# A minibinder on the helix and loops of a DUF1203 protein

The surface covered by the binder consisted of a helix near the target's amino terminus, the loops around it, and a strand at the far end of the chain. It offered small polar side chains, prolines and aromatic rings, with charged groups scattered among them. The target was a DUF1203 domain-containing protein from Roseobacteraceae, and its partner was a minibinder of 90 residues.

Target sequence: MRYQFEAMPSTVAHWHRKNRLDKLGNRILHVHDGGTYPCRHCLKEAGKKDGALLFSYRLPLPDSVYAQPTAVFLCKGECTGYTGGQSVPEIVGNRFVALRAFRAKGLMDYAMNTLSDGKGVGDEVERILQNNEIAFINVHTALAGCMLCAVRRT

Starting binder sequence: MYKLYEANLRNVPLDRKEKAYDALEEEARSGAIAPVDEFESFDEAMKLINSMGEYLGNADLTVSQDGNVYRAELYSERSGQRLAYLIIED

Every structure described here, like every gain or loss in binding, was estimated by computation rather than measured.

In the starting design, the binder's Glu6 and Tyr85 made hydrogen bonds to Thr11 in the target's helix, while its Ser51, Met52 and Tyr55 gathered around the target's His14. The binder's Ala34 and Val36 rested against the target's Pro60, and its Arg10 and Asn11 met a separate target loop at Thr83. Each candidate was made from the best design so far and compared with it.

## Around the target's helix

With A32E/L48V/Q81E, the binder was predicted to hold the target less avidly than the starting design. The binder's Ala32, in a loop, had made a backbone hydrogen bond to the target's Arg152. Its Leu48, in the second helix, had leaned on the target's Thr11, and its Gln81, in the fifth strand, had grazed the target's Thr80 and Gly81. The shorter valine may have fallen short of the threonine, but the candidate had no reliable pose and no single swap could be blamed. It was set aside.

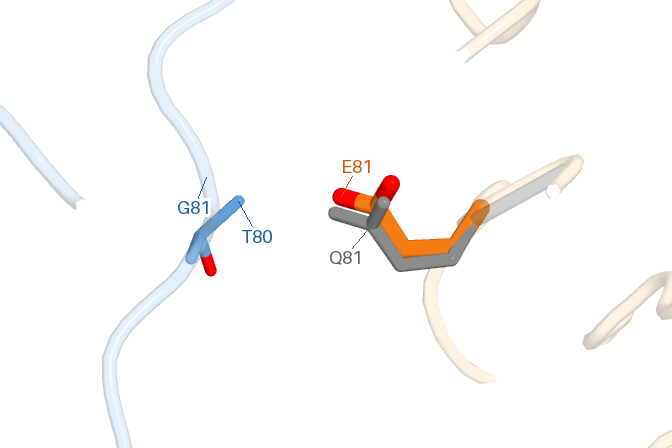
Q81E overlaid on the earlier pose beside the target's Thr80 and Gly81, with the old side chain in gray, the new one in orange and target residues in blue. These views use one predicted model apiece and draw its polar contacts as dashes; the text follows the consensus of the predictions, so the two can differ.

What V36L/Y55F/Q81E did was lower the computed affinity, so the starting design was retained. Val36, in the binder's second strand, had nestled among the target's Pro9, Val12 and Pro60. Tyr55, in its second helix, had lain against the target's His14 and Glu78 and hydrogen-bonded to Arg17. Phenylalanine lacks the tyrosine hydroxyl, and leucine needs more room than valine. Either might have mattered, as might the repeated Q81E, but no dependable complex emerged to distinguish them.

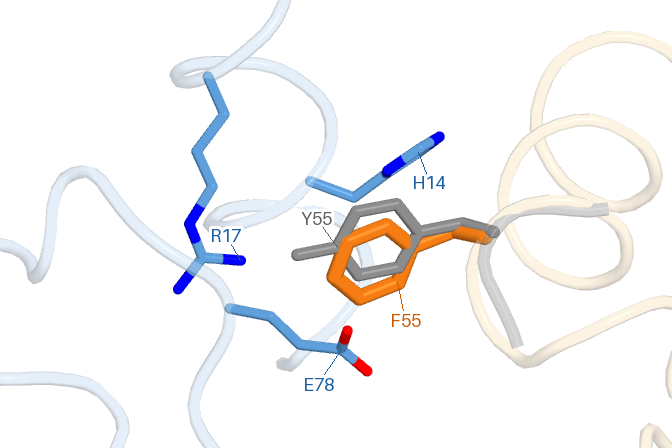
Y55F overlaid on the earlier pose, with the target's His14, Arg17 and Glu78.

The Y85Q candidate was predicted to bind worse and was dropped. Tyr85, in the binder's fifth strand, had hydrogen-bonded to the target's Thr11. Glutamine can also form such bonds, yet the binder's placement became uncertain, suggesting that the reach or rigid surface of the ring was needed.

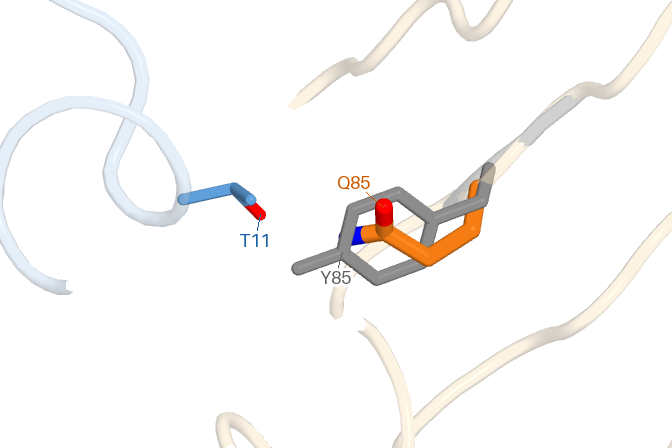
Y85Q superimposed on the earlier pose beside the target's Thr11.

It seemed from the modelling that A34P/S51R/M52D bound less strongly than the starting design, which again stood. The binder's Ala34 had shared a backbone hydrogen bond with the target's Pro60. In its second helix, Ser51 had hydrogen-bonded to the target's His14, and Met52 had covered that histidine and the target's Ser10. Proline has no amide hydrogen to donate, arginine is far bulkier than serine, and aspartate is costly to bury. All were plausible liabilities in a candidate that found no settled position.

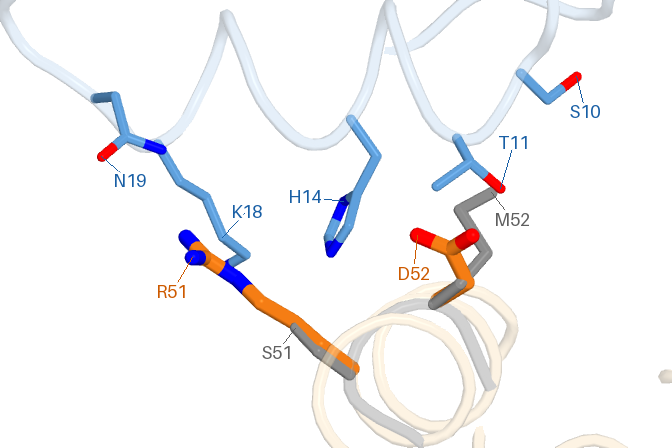
M52D and S51R overlaid on the earlier pose, with the target's Ser10, Thr11, His14 and Lys18.

## The terminal strand and the Pro60 loop

With A23R in place, the modelled binder appeared to outbind the starting design by a wide margin. Ala23, in the binder's first helix, had made no lasting contact. Arginine reached the end of the target chain, hydrogen-bonding to the backbone of Arg153 and lying against Thr154. This attachment apparently outweighed the nearby positive charge of the target's Arg152.

Contacts also changed at the target's Thr11, where the binder's Met52 came into contact, Leu48 eased away, and Tyr85 exchanged its hydrogen bond for close packing. This candidate became the best design so far.

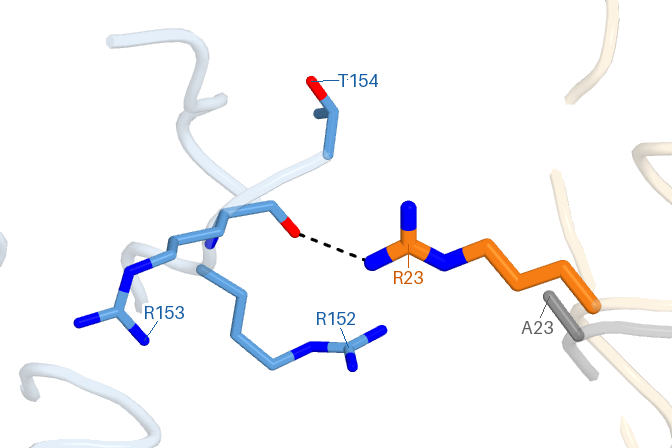
A23R with the target's Arg152, Arg153 and Thr154.

In silico, the affinity of I33E/A34M/Q81N declined steeply relative to the A23R design. The binder's loop residue Ile33 had only brushed the target's Pro60 and Arg152, but its neighbour Ala34 carried the backbone bond to that proline. The binder's Gln81 had by then rested on the target's Thr80. A disturbed loop or a shortened side chain could have contributed, although the lack of a credible pose left the cause open.

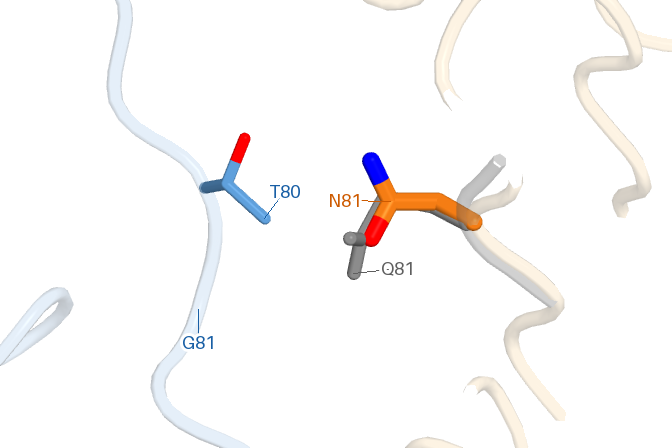
Q81N overlaid on the earlier pose near the target's Thr80 and Gly81.

## The binder's first and fifth strands

With E6H/A34Q/L83K, the binder was expected to bind far less avidly. Its Glu6, in the first strand, had hydrogen-bonded to the backbone of the target's Ser10 and Thr11 and to the threonine side chain. A carboxylate suits the exposed amides at the start of a helix, a role that histidine would probably fill poorly. The candidate also put a charge where the binder's Leu83 had touched the target's Ser10, and altered the loop facing the target's Pro60. It could not be placed reliably, and these effects could not be separated.

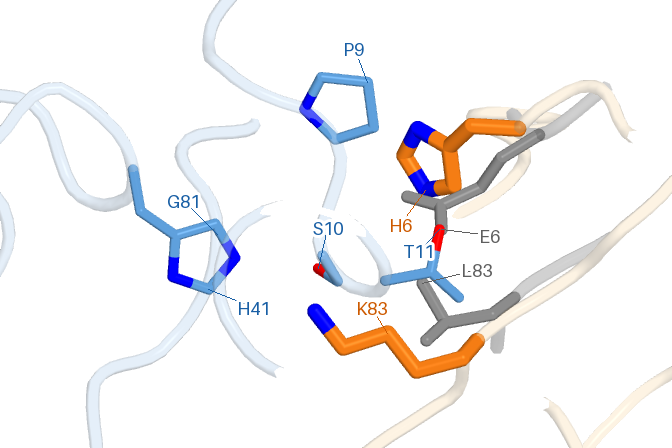
E6H and L83K superimposed on the earlier pose, with the target's Pro9, Ser10 and Thr11.

The effect of A7R was to lower the predicted affinity. Ala7, in the binder's first strand, had lacked a steady partner. Arginine formed a salt bridge with the target's Glu6 but also approached the target's Arg152, and the binder's Arg23 lost its bond to the backbone of the target's Arg153. Repulsion and that lost bond may together have cost more than the new contacts returned.

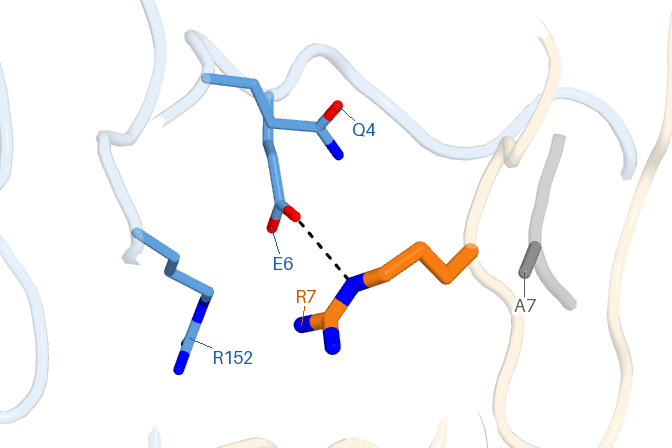
A7R with the target's Gln4, Glu6 and Arg152.

The N8Y/Y55L/Q81R candidate bound far worse in the predictions. The binder's Asn8 had touched the target's Thr83, whereas tyrosine engaged the target's Gln4, Glu6 and Ala7 in a shifted pose. Leucine at binder position 55 stayed against the target's His14 and Glu78 but gave up Arg17, and arginine at position 81 only skimmed the target's Thr80 loop. The binder's Arg23 again lost its backbone partner. The new contacts seemed a poor exchange for the old arrangement.

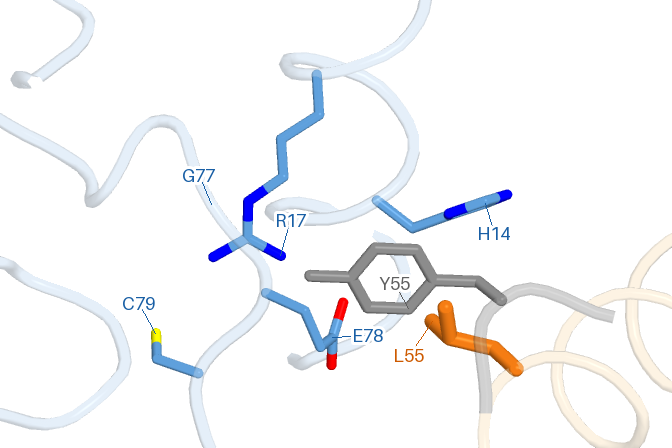
Y55L with the target's His14, Arg17 and Glu78.

It seemed that Y85N, as modelled, bound much less strongly than the best design so far. The binder's Tyr85 had been pressed against the target's Thr11, and with asparagine no well-defined complex remained. As with glutamine earlier, a polar amide appeared unable to stand in for the aromatic ring.

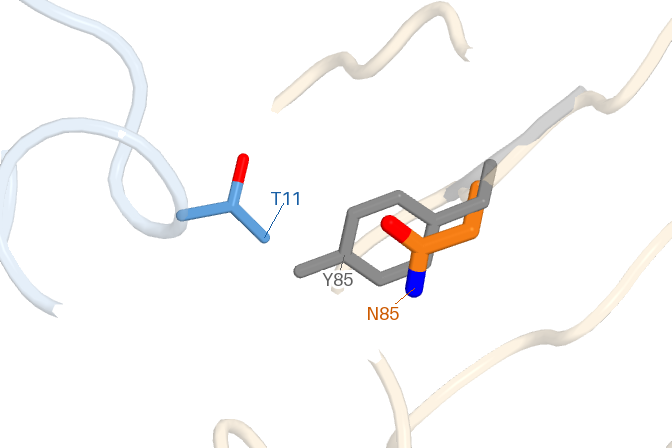
Y85N overlaid on the earlier pose beside the target's Thr11.

## The binder's first helix and the target's Thr83 loop

With E27K in place, the binder appeared to fall far short of the best design so far in computed affinity. Glu27, one turn from Arg23 in the binder's first helix, had formed a salt bridge with the target's Arg152. Lysine gave this up and bonded to the backbone of the target's Arg153, while the binder's Arg23 lost its own bond there. The acid had probably served both to attract the target and to offset the positive charge crowded at this spot.

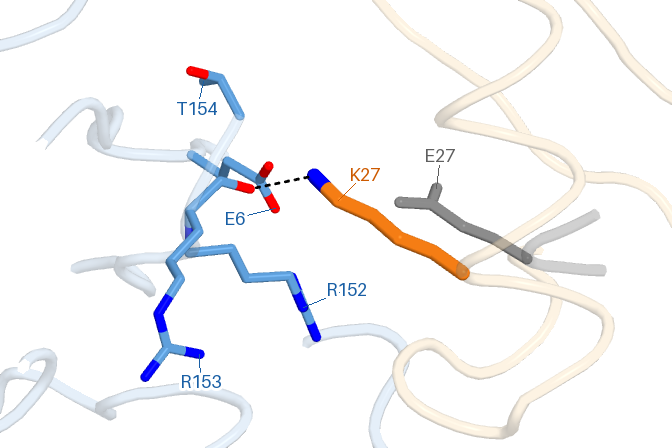
E27K with the target's Arg152, Arg153 and Thr154.

In silico, the affinity of R10F/R23A/Y55L fell sharply. The binder's loop residue Arg10 had made only glancing contact with the target's Thr80 and Thr83. The other swaps removed side chains that had hydrogen-bonded to the target's Arg153 and Arg17. Weakening separate attachments at once may explain why no trustworthy pose was found.

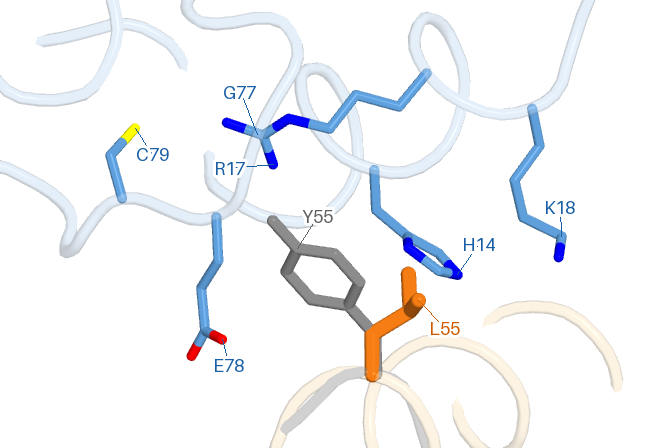
Y55L superimposed on the earlier pose, with the target's His14, Arg17, Lys18 and Glu78.

With N11S/E73D/R78K, the binder was predicted to bind less avidly. Its Asn11 had hydrogen-bonded to both the backbone and the side chain of the target's Thr83, which serine scarcely reached. Its Arg78, also in a loop, had formed a salt bridge with the target's Glu78 that lysine did not maintain, and its Gln81 slipped off the target's Thr80. Binder position 73 had no steady contact in either form. Although conservative, the swaps seemed to sacrifice the reach and geometry these polar contacts needed.

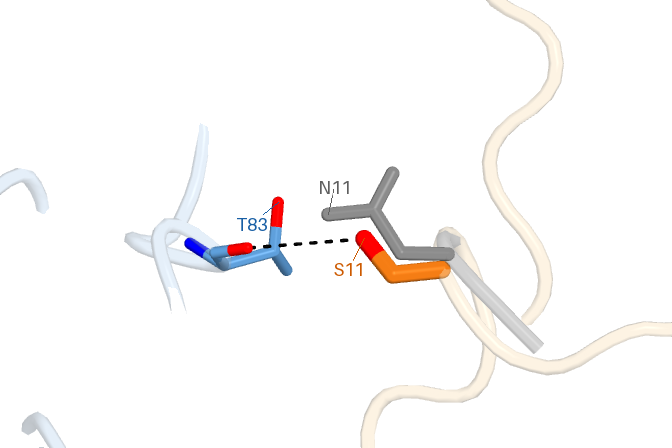
N11S beside the target's Thr83.

What R23L did was greatly reduce the predicted affinity. The binder's Arg23 had both touched the target's Thr154 and bonded to the backbone of its Arg153. Leucine offered only a shorter, nonpolar side chain, and the pose became uncertain. Together with the earlier comparison against alanine, this pointed to a need for a long hydrogen-bond donor. The A23R design remained the best so far.

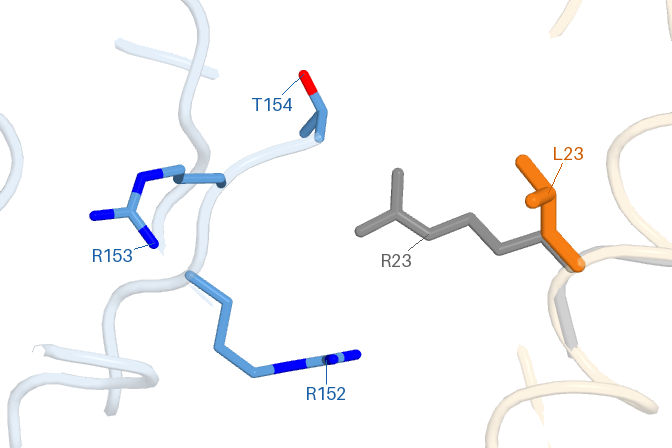
R23L overlaid on the earlier pose, with the target's Arg152, Arg153 and Thr154.

## Between the target's Pro60 and Thr11

The A34I/D37W/L48I candidate was predicted to bind better, and all three swaps were carried forward. The binder's Ile34 preserved the backbone bond to the target's Pro60 and extended its contact to Leu61. In the binder's second strand, Asp37 had formed a salt bridge with the target's Lys23. Tryptophan instead spread across the target's Thr11, Val12, Trp15 and Lys23 and hydrogen-bonded to the threonine.

The binder's Ile48 also settled against that threonine, which leucine had by then only grazed, and its Gln81 gained a bond to the backbone of the target's Gly81. Broader nonpolar burial probably repaid the lost salt bridge, though the credit belonged to the swaps as a group.

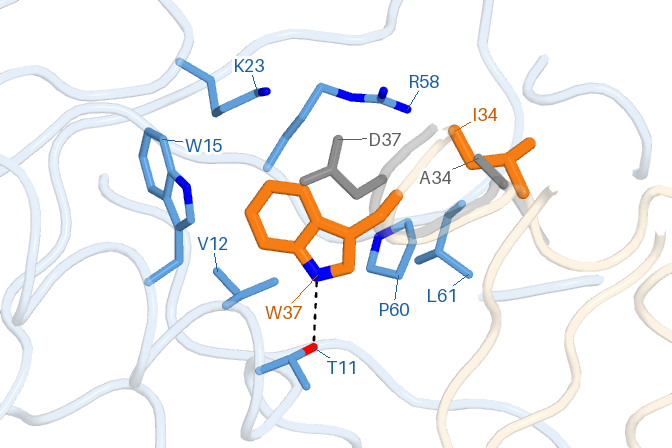
A34I and D37W with the target's Thr11, Val12, Trp15, Lys23, Pro60 and Leu61.

It seemed from the calculations that E27D/I33V/Y85R bound far less strongly than this new best design, and it was not kept. Aspartate at binder position 27 retained the charge but lost the salt bridge to the target's Arg152, while valine at position 33 remained marginal. Arginine at position 85 hydrogen-bonded to the target's Thr11 where tyrosine had lain against it. The binder's Trp37 lost its hold on that threonine, and its Arg23 came away from the target's Thr154. New contacts elsewhere along the target's helix apparently did not compensate.

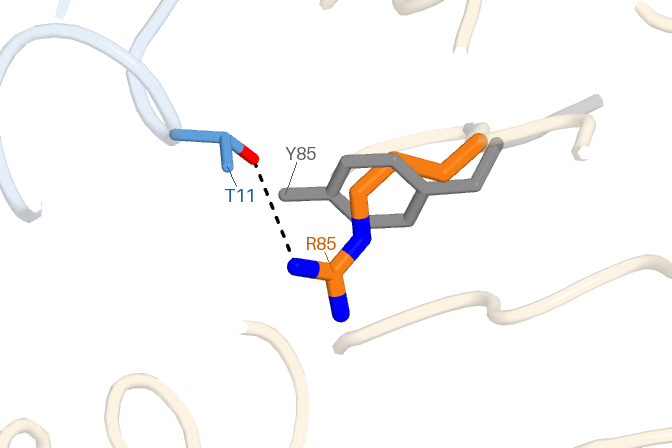
Y85R beside the target's Thr11.

## The interface as a whole

The best design overall carried A23R/A34I/D37W/L48I. It was predicted to bind far better than the starting design, and its interface was modelled with confidence.

Final binder sequence: MYKLYEANLRNVPLDRKEKAYDRLEEEARSGAIIPVWEFESFDEAMKIINSMGEYLGNADLTVSQDGNVYRAELYSERSGQRLAYLIIED

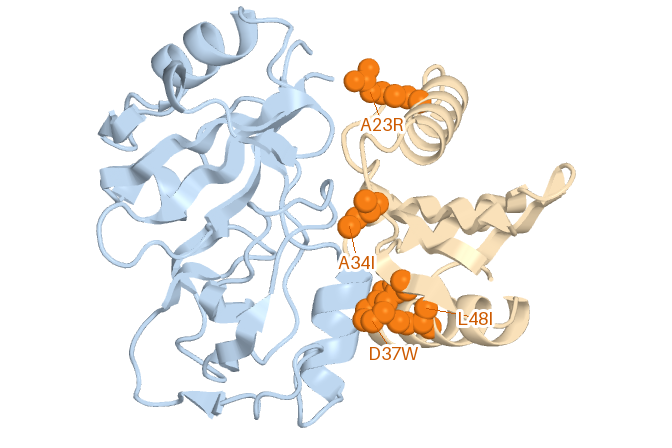
The whole final complex, with the target in pale blue, the binder in pale orange and the side chains changed by A23R/A34I/D37W/L48I as orange spheres.

At the target's carboxyl end, the predictions favored a long donor paired with a long acid: the binder's Arg23 for the backbone of the target's Arg153 and Thr154, and its Glu27 for the target's Arg152. They also favored an aromatic ring at binder position 85, against the target's Thr11. These preferences had the firmest support, since single swaps isolated each position.

Evidence from grouped swaps favored covering the target's helix and Pro60 loop with the binder's Ile34, Val36, Trp37, Ile48 and Met52. Around this largely nonpolar patch, the preferred binder kept Glu6 at the start of the target's helix, Ser51 and Tyr55 bonded to the target's His14 and Arg17, and Asn11 and Arg78 reaching the target's Thr83 and Glu78.

The predictions argued against shortening these polar side chains, replacing the binder's Tyr85 with an amide, or placing positive charge at binder positions 7 and 27. An added contact tended to be favored only when the existing attachments to the target's helix, loops and terminal strand largely survived it.